User: The target is a PilZ domain-containing protein from Planococcaceae: MFYKRLESFRYTFGTPPEITMKIKNASGDIIIYSLLLDISPKGAKVFTEKEIEMVDEFVRLKFILNHEIIIADAKIAWKNQYEEGWLYGVDFERNPIKEMLISNEIRELKEIEMH

The starting binder is a nanobody, numbered sequentially along its chain: QVQLVESGGGMVQPGGSLRLSCAASGFTFSIFGMSWVRRAPGKGPEWVSDIYGLSGNIWYADSVKGRFTISRDNAKNTLYLQMNSLKPEDTALYYCARLVGGVIIYADHWGQGTQVTVSS

Computed backbone of the complex, before any changes:
């Protein structure tokens, strides 16, 4: 039995997986790759070597944390230059089912690290 | 464009010490986990030690625990392995590797290796 709120989980990757992001730029919809640095049911932090050129703030992320494919719609909340690349904070669109999936995948990752 | 170049190997007597270095370039070193792996003559690869970038967590194989120390200097883009109390069974070609992935962690880039030989 557990009572922990799903949106309170945050997991920092020791070495980041590569994920895909669908964005809209001046040429239309494109797919870019980024590194997933941390994630919670509410959002994520990603890194790219080049600044992302977007016409709006909306992105669609596609990733696997443990074994489930997760597609999450999100909004860029902030960006900062970091070393020679860029950090982006993204806020996921509220979706209780996706939040539950992300929370479960994070729990599995933490169990693997402990063992 | 990703490059990993090991150095610091050599010949040493049992009980001696060596410090290995791995110079990294072509990527943002500080966020990636890094690994040391060794290959003894006629053997397959053997994992030695990992150090993560963001979390800083460190792990060692039982065979080297207490004798080897992994470290990194993110300002110099360099990974290190301090090897003390060396034994003949530590003789191997030592590689540094960049780690990627979450649950399934694998090396996506390797150096060419540096030879460590421990003998009388």
């Amino acid at each position: 039995m557990f009572y922990k709120r799903l949106e309170s989980f945050r997991y920092t990757f020791g070495t980041p997986p590569e994920i895909t992001m669908k964005i809209k730029n001046a040429s239309g919809d494109i797919i870019i790759y980024s590194l997933l640095l941390d994630i919670s049911p509410k959002g994520a932090k990603v890194f790219t070597e080049k600044e992302i050129e977007m016409v709006d703030e909306f992105v669609r992320l596609k990733f696997i944390l443990n074994h489930e494919i997760i597609i999450a719609d999100a909004k860029i909340a902030w960006k900062n230059q970091y070393e020679e690349g860029w950090l982006y904070g993204v806020d996921f669109e509220r979706n209780p089912i996706k939040e539950m999936l992300i929370s479960n995948e994070i729990r599995e990752l933490k169990e693997i690290e402990m063992h | 464009q990703v490059q990993l170049v090991e150095s610091g190997g050599g010949m040493v007597q049992p009980g001696g010490s060596l410090r290995l270095s791995c110079a990294a370039s072509g990527f943002t070193f500080s966020i990636f986990g890094m690994s040391w792996v060794r290959r003894a003559p006629g053997k397959g690869p053997e994992w030695v030690s990992d150090i993560y970038g963001l979390s800083g967590n460190i792990w060692y194989a039982d065979s080297v625990k207490g004798r080897f120390t992994i470290s990194r200097d993110n300002a110099k883009n360099t990974l290190y392995l301090q090897m003390n109390s060396l034994k003949p069974e530590d003789t191997a070609l030592y590689y540094c590797a960049r780690l990627v992935g979450g649950v399934i962690i694998y090396a996506d880039h390797w150096g060419q290796g540096t030879q460590v030989t421990v003998s009388s």

Every structure and effect on binding discussed here comes from computation rather than experiment.

What consequence does F32Y+S55L have for binding?

Model: In the binder, F32 of CDR1 rests against target L35, and S55 of CDR2 grazes target G14. Binding is predicted to become weaker. The mutant has no reliable modelled pose, so contacts cannot explain the loss.

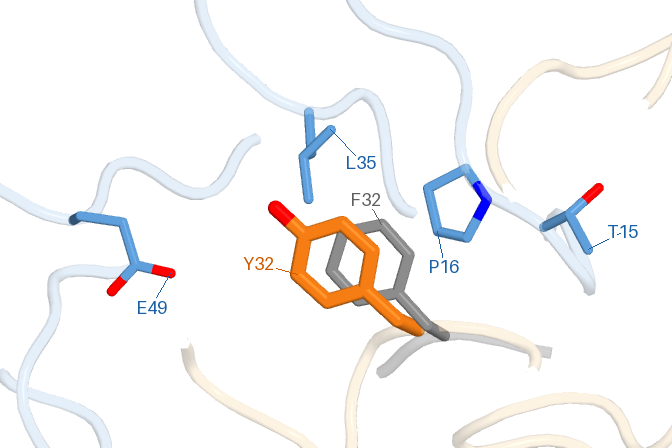
F32Y near target L35 and E49, with the old side chain gray, the new one orange and target residues blue. In every panel, a dashed line is a polar contact in that particular model; some don't hold up in repeat predictions, and the text doesn't count them.

User: Does S55L alone make this a weaker binder?

Model: S55 has only that light touch on target G14. Yes, predicted binding is weaker. The leucine cannot be placed with confidence, but it is unfavorable in this sequence even without F32Y.

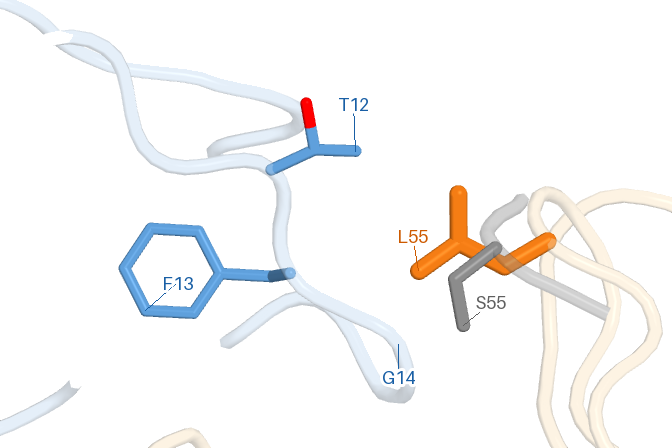
S55L beside target T12, F13 and G14.

User: Imagine a mutant differing from the parent sequence only by T28N+L99Y. How would its affinity compare?

Model: T28 in CDR1 lies against target F47 and E83, while L99 in CDR3 contacts target T15 and hydrogen-bonds to it through the backbone. Expected affinity is far lower, and the pose is uncertain. Asparagine may pack poorly or tyrosine may be too bulky; their effects cannot be separated.

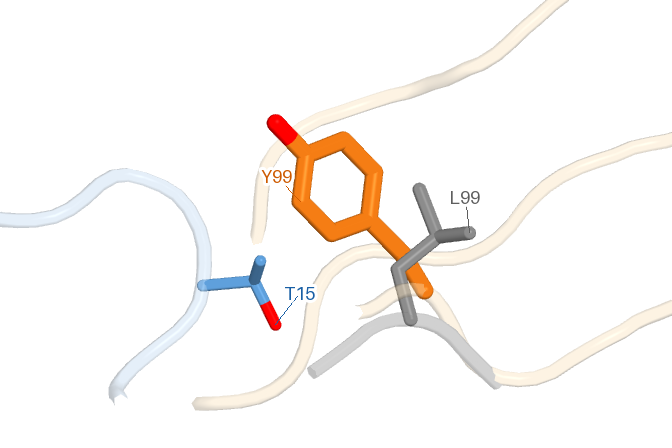
L99Y near target T15, laid onto the parent's pose.

User: How would you describe the impact of S55D+L99K?

Model: S55 brushes target G14, and L99 sits against target T15. The predicted impact is negative. No dependable pose emerges, though placing charges beside these uncharged residues could carry a desolvation cost.

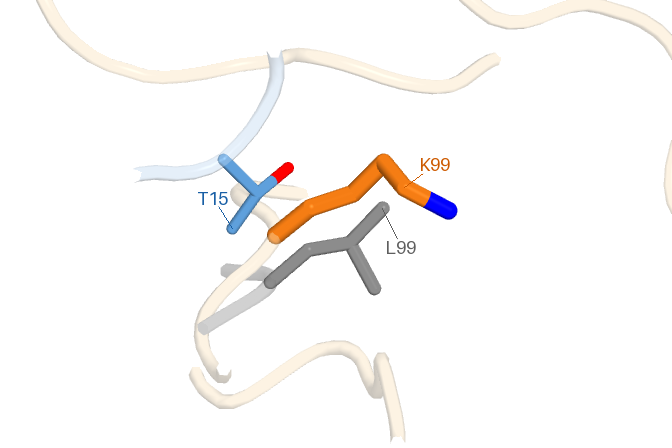
L99K beside target T15.

User: How's binding affected by S30Y+G101R?

Model: S30 in CDR1 hydrogen-bonds to target Y82 and E83, and G101 in CDR3 skims target T15, P16 and P17. Binding is predicted to suffer greatly. The new contacts are unresolved, but either large side chain might crowd a spot where a small residue fits.

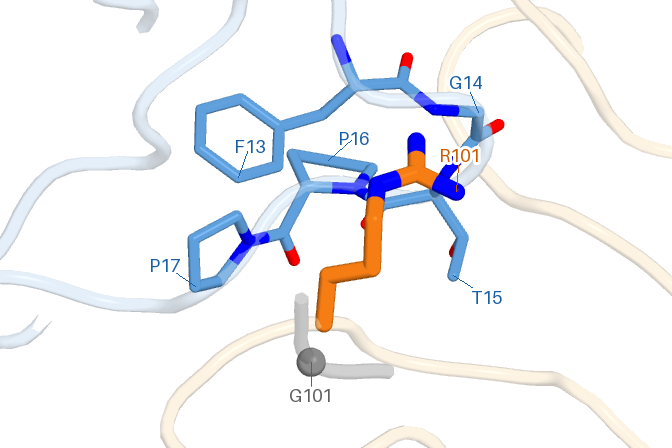
G101R near target F13 through P17, laid onto the parent's pose.

User: Would G33S+V100I leave the binder binding any differently?

Model: G33 in CDR1 makes a backbone hydrogen bond to target T15, and V100 in CDR3 lightly touches target T15 and P16. Yes, it is predicted to bind more strongly, and this mutant becomes the parent sequence.

S33 nestles against target T15 and hydrogen-bonds to it and to the G14 backbone. I100 adds only glancing contacts with target E18 and L35. Elsewhere, binder T28 gains a backbone hydrogen bond to target E49 and binder I31 reaches target Y82, while binder G53 loses its backbone bond to target G14 and binder L99 its hold on target T15. The serine hydroxyl plausibly drives the gain, but neither replacement is tested alone.

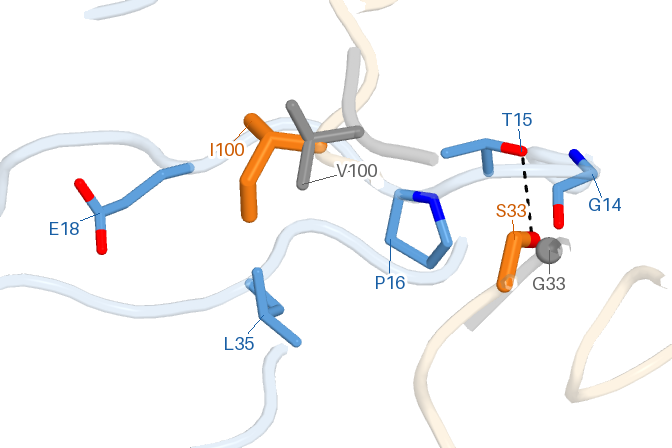
G33S+V100I with target G14, T15, P16, E18 and L35.

User: What does I31L+G102R do to binding?

Model: I31 in CDR1 leans on the target's F47 and Y82 rings, and G102 in CDR3 just reaches target T15 and P17. Modelled binding becomes much weaker, with no trustworthy pose. Leucine's different branching may fit the rings poorly, or arginine may disturb the glycine-containing loop.

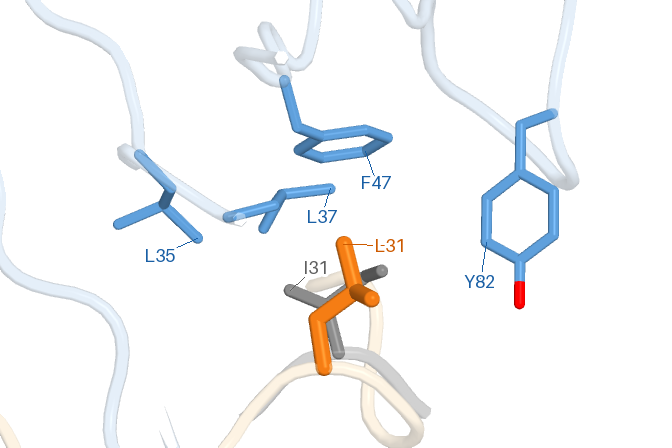
I31L among target L35, L37, F47 and Y82.

User: Does T28S+S30Y weaken the binder?

Model: T28 contacts target F47 and E83 and hydrogen-bonds to E49, while S30 bonds to target Y82 and E83. Yes, it is predicted to be far weaker, and its placement is unclear. Serine lacks threonine's methyl for packing, and both mutants carrying S30Y fare badly, which casts suspicion on that replacement without isolating it.

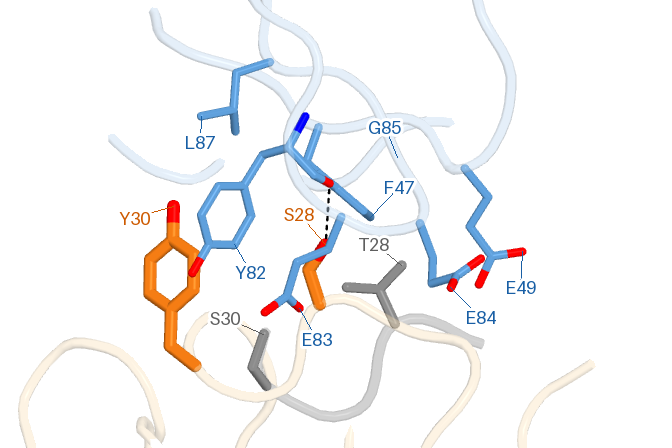
T28S+S30Y near target F47, E49, Y82 and E83.

User: Suppose only F27N+L54M separates a mutant from the parent sequence. How would affinity compare?

Model: F27 in CDR1 grazes target E49, and L54 in CDR2 grazes target P16 and L37. Computed affinity is much lower. Such faint contacts do not explain it, and no firm pose is available. F27 may help support the shape of CDR1.

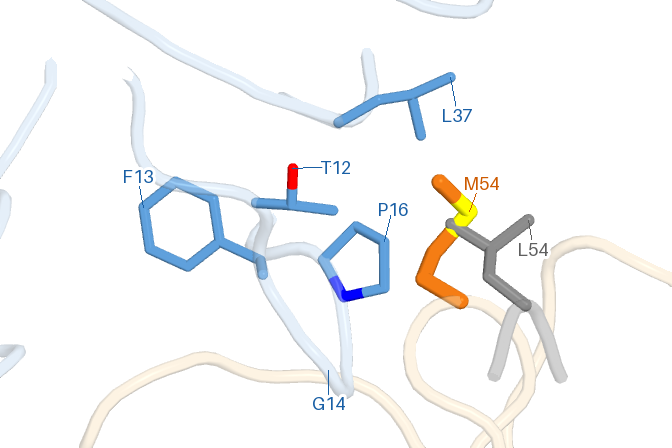
L54M near target T12, G14, P16 and L37.

User: What is the impact of T28R?

Model: T28 sits against target F47 and E83, hydrogen-bonded to E49. The predicted impact is strongly negative. Arginine might seem suited to the nearby glutamates, but it is probably too long for this site, although its position is uncertain.

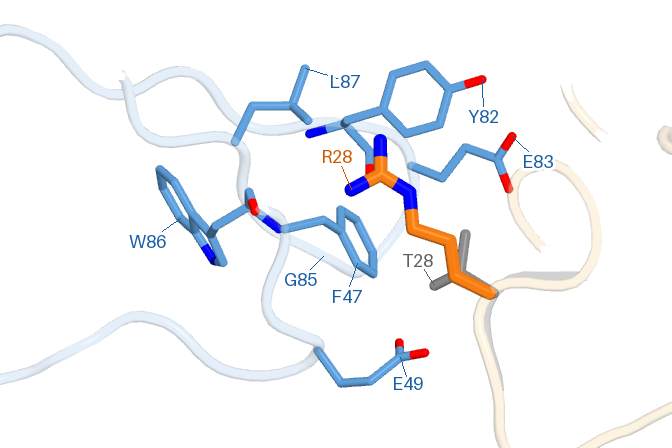
T28R near target F47, E49, Y82 and E83, laid onto the parent's pose.

User: How's binding affected by I31Y+F32I?

Model: I31 touches target F47 and Y82, and F32 touches target L35. Predicted binding falls sharply, leaving no reliable pose. Exchanging aromatic and branched side chains keeps the pair largely hydrophobic, so this patch seems to depend on shape too.

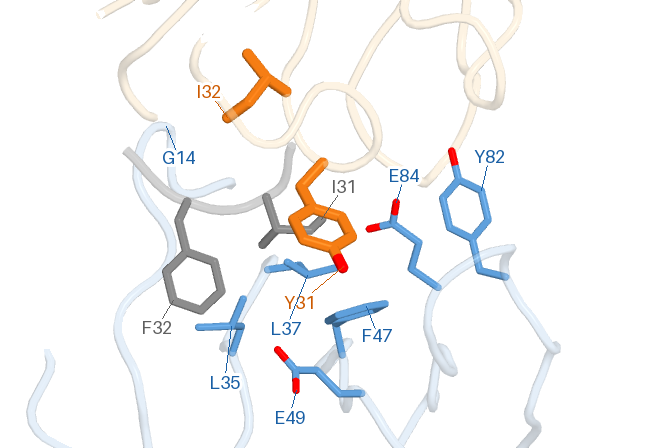
I31Y+F32I with target L35, L37, F47 and Y82.

User: Would Y52Q make it bind any differently?

Model: Y52 in CDR2 lies against target G14. Yes, it is expected to bind more weakly. Q52 keeps that contact, but a flat ring probably covers the exposed glycine backbone better than a flexible amide does.

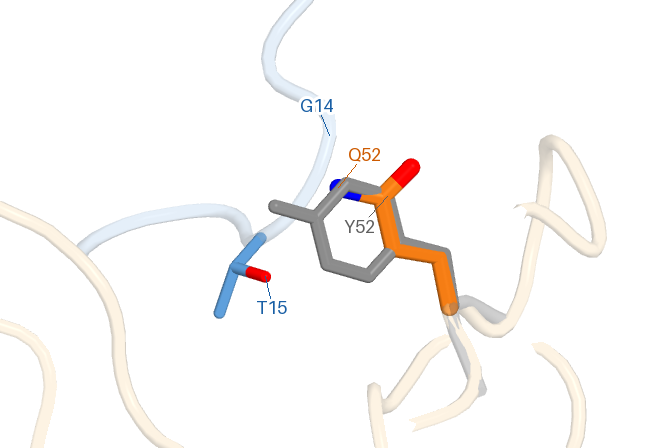
Y52Q beside target G14 and T15.

User: What consequence does T28Y+G101I have?

Model: T28 engages target F47, E49 and E83, and G101 now shares a backbone-to-backbone hydrogen bond with target P16. Binding is predicted to become far weaker. The geometry is unresolved, but tyrosine could overfill its site, or isoleucine could prevent the close backbone approach that glycine allows.

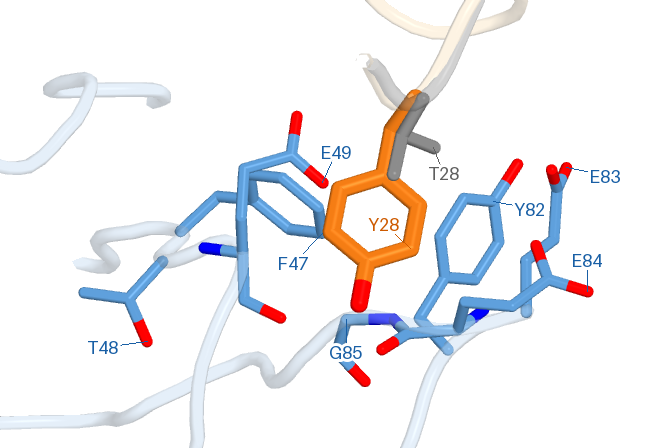
T28Y near target F47, E49, Y82 and E83, laid onto the parent's pose.

User: Does F32Y+S55L weaken the current parent sequence?

Model: F32 rests on target L35, while S55 has no consistent target contact. No, predicted binding is stronger, and both replacements join the parent sequence.

Y32 keeps the contact with target L35, L55 settles against target T12, and binder V103 gains packing with target I64. The same pair is unfavorable in the starting sequence, so its effect depends on G33S+V100I. Those replacements may shift the binder enough for leucine to find useful nonpolar contact.

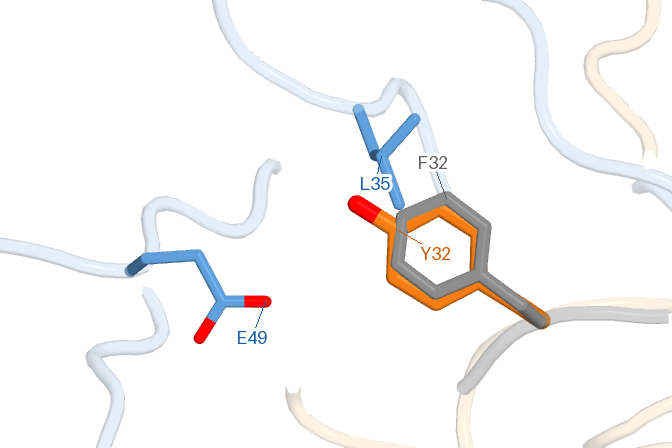
F32Y beside target L35 and E49.

User: Imagine changing only G53F. How would affinity compare?

Model: G53 in CDR2 makes only slight contact with target G14. Expected affinity is far lower than the parent's. There is no convincing pose, but the loop may need glycine's backbone freedom or lack room for a ring.

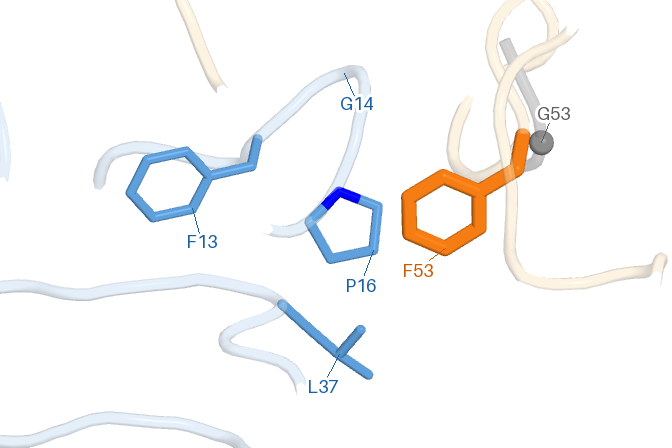
G53F near target F13, G14, P16 and L37.

User: How would you describe the impact of Y52K+I100V?

Model: Y52 covers target G14, and I100 now presses against target P17. The computed impact is negative. K52 still contacts target G14 and adds a hydrogen bond to T15, while V100 loses target P17 and only brushes T15 and P16. The new bond apparently cannot offset losing the ring, the longer branch, or both.

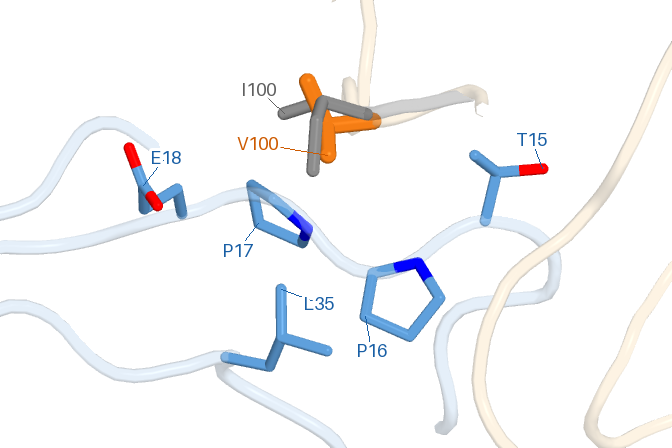
I100V near target T15, P16, P17, E18 and L35.

User: How's binding affected by S33G+Y52K?

Model: S33 hydrogen-bonds to target G14 and T15, and Y52 lies on that same G14. Modelled binding drops steeply, and the mutant cannot be placed reliably. Removing both hydroxyl and ring probably loosens two holds on one target loop.

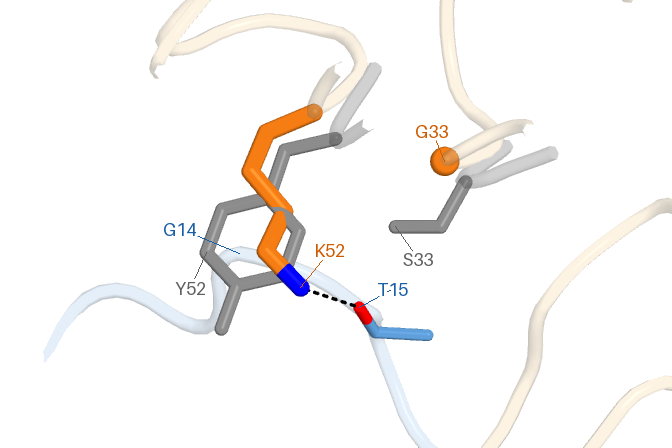
S33G+Y52K beside target G14 and T15.

User: Would T28V leave it binding any differently?

Model: T28 now contacts target F47, Y82 and E83, and hydrogen-bonds to E49 through both backbone and side chain. Yes, it is predicted to bind more strongly, so T28V is carried forward.

V28 gives up the side-chain bond, keeps the other contacts and adds target E84, while binder Y32 gains a hydrogen bond to target E49. Valine has threonine's shape with a methyl in place of the hydroxyl, which likely suits the aromatic neighbors while the tyrosine takes over the polar role.

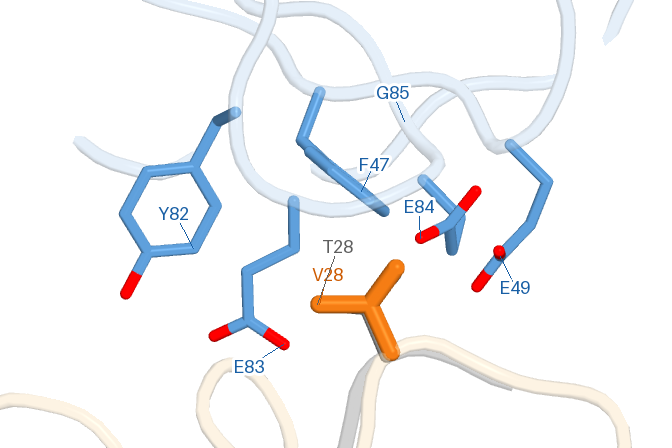
T28V among target F47, E49, Y82, E83 and E84.

User: Which design is best overall, and what does this target want from a binder?

Model: The best carries T28V+F32Y+G33S+S55L+V100I and is predicted to bind far better than the start, with moderate confidence in its modelled interface. Its sequence is: QVQLVESGGGMVQPGGSLRLSCAASGFVFSIYSMSWVRRAPGKGPEWVSDIYGLLGNIWYADSVKGRFTISRDNAKNTLYLQMNSLKPEDTALYYCARLIGGVIIYADHWGQGTQVTVSS

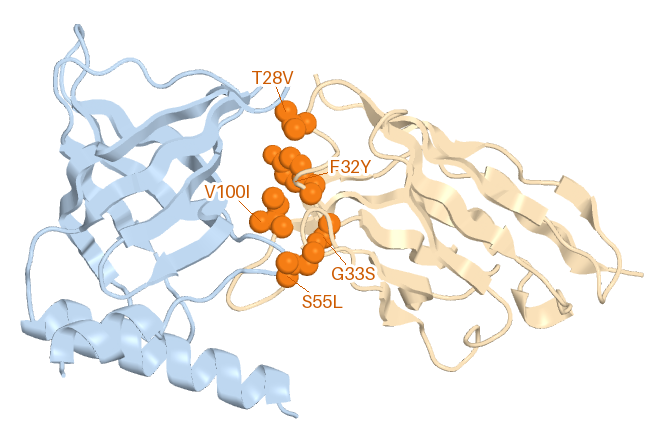
The final complex, with the target pale blue, the binder pale orange and side chains that differ from the start as orange spheres.

The predictions favor compact, branched hydrophobic residues at binder positions 28 and 31 against target F47 and Y82. Beside them, a small polar S30 bonds to target Y82 and E83, and Y32 offers a ring to target L35 and a hydrogen bond to E49.

Along the target's T12 to P17 loop, they favor a binder with a small hydroxyl side chain at 33, an aromatic ring at 52, aliphatic residues at 55 and 100, and glycine at 101 for backbone pairing. Binder L54 and V103 add nonpolar contact with target L37 and I64, respectively.

They disfavor arginine at binder position 28, glutamine at 52 and phenylalanine at 53. Bulky residues at 30, 101 and 102 also look risky, though they appear only in paired replacements. Context matters as well: F32Y+S55L is favored only once G33S+V100I is in place.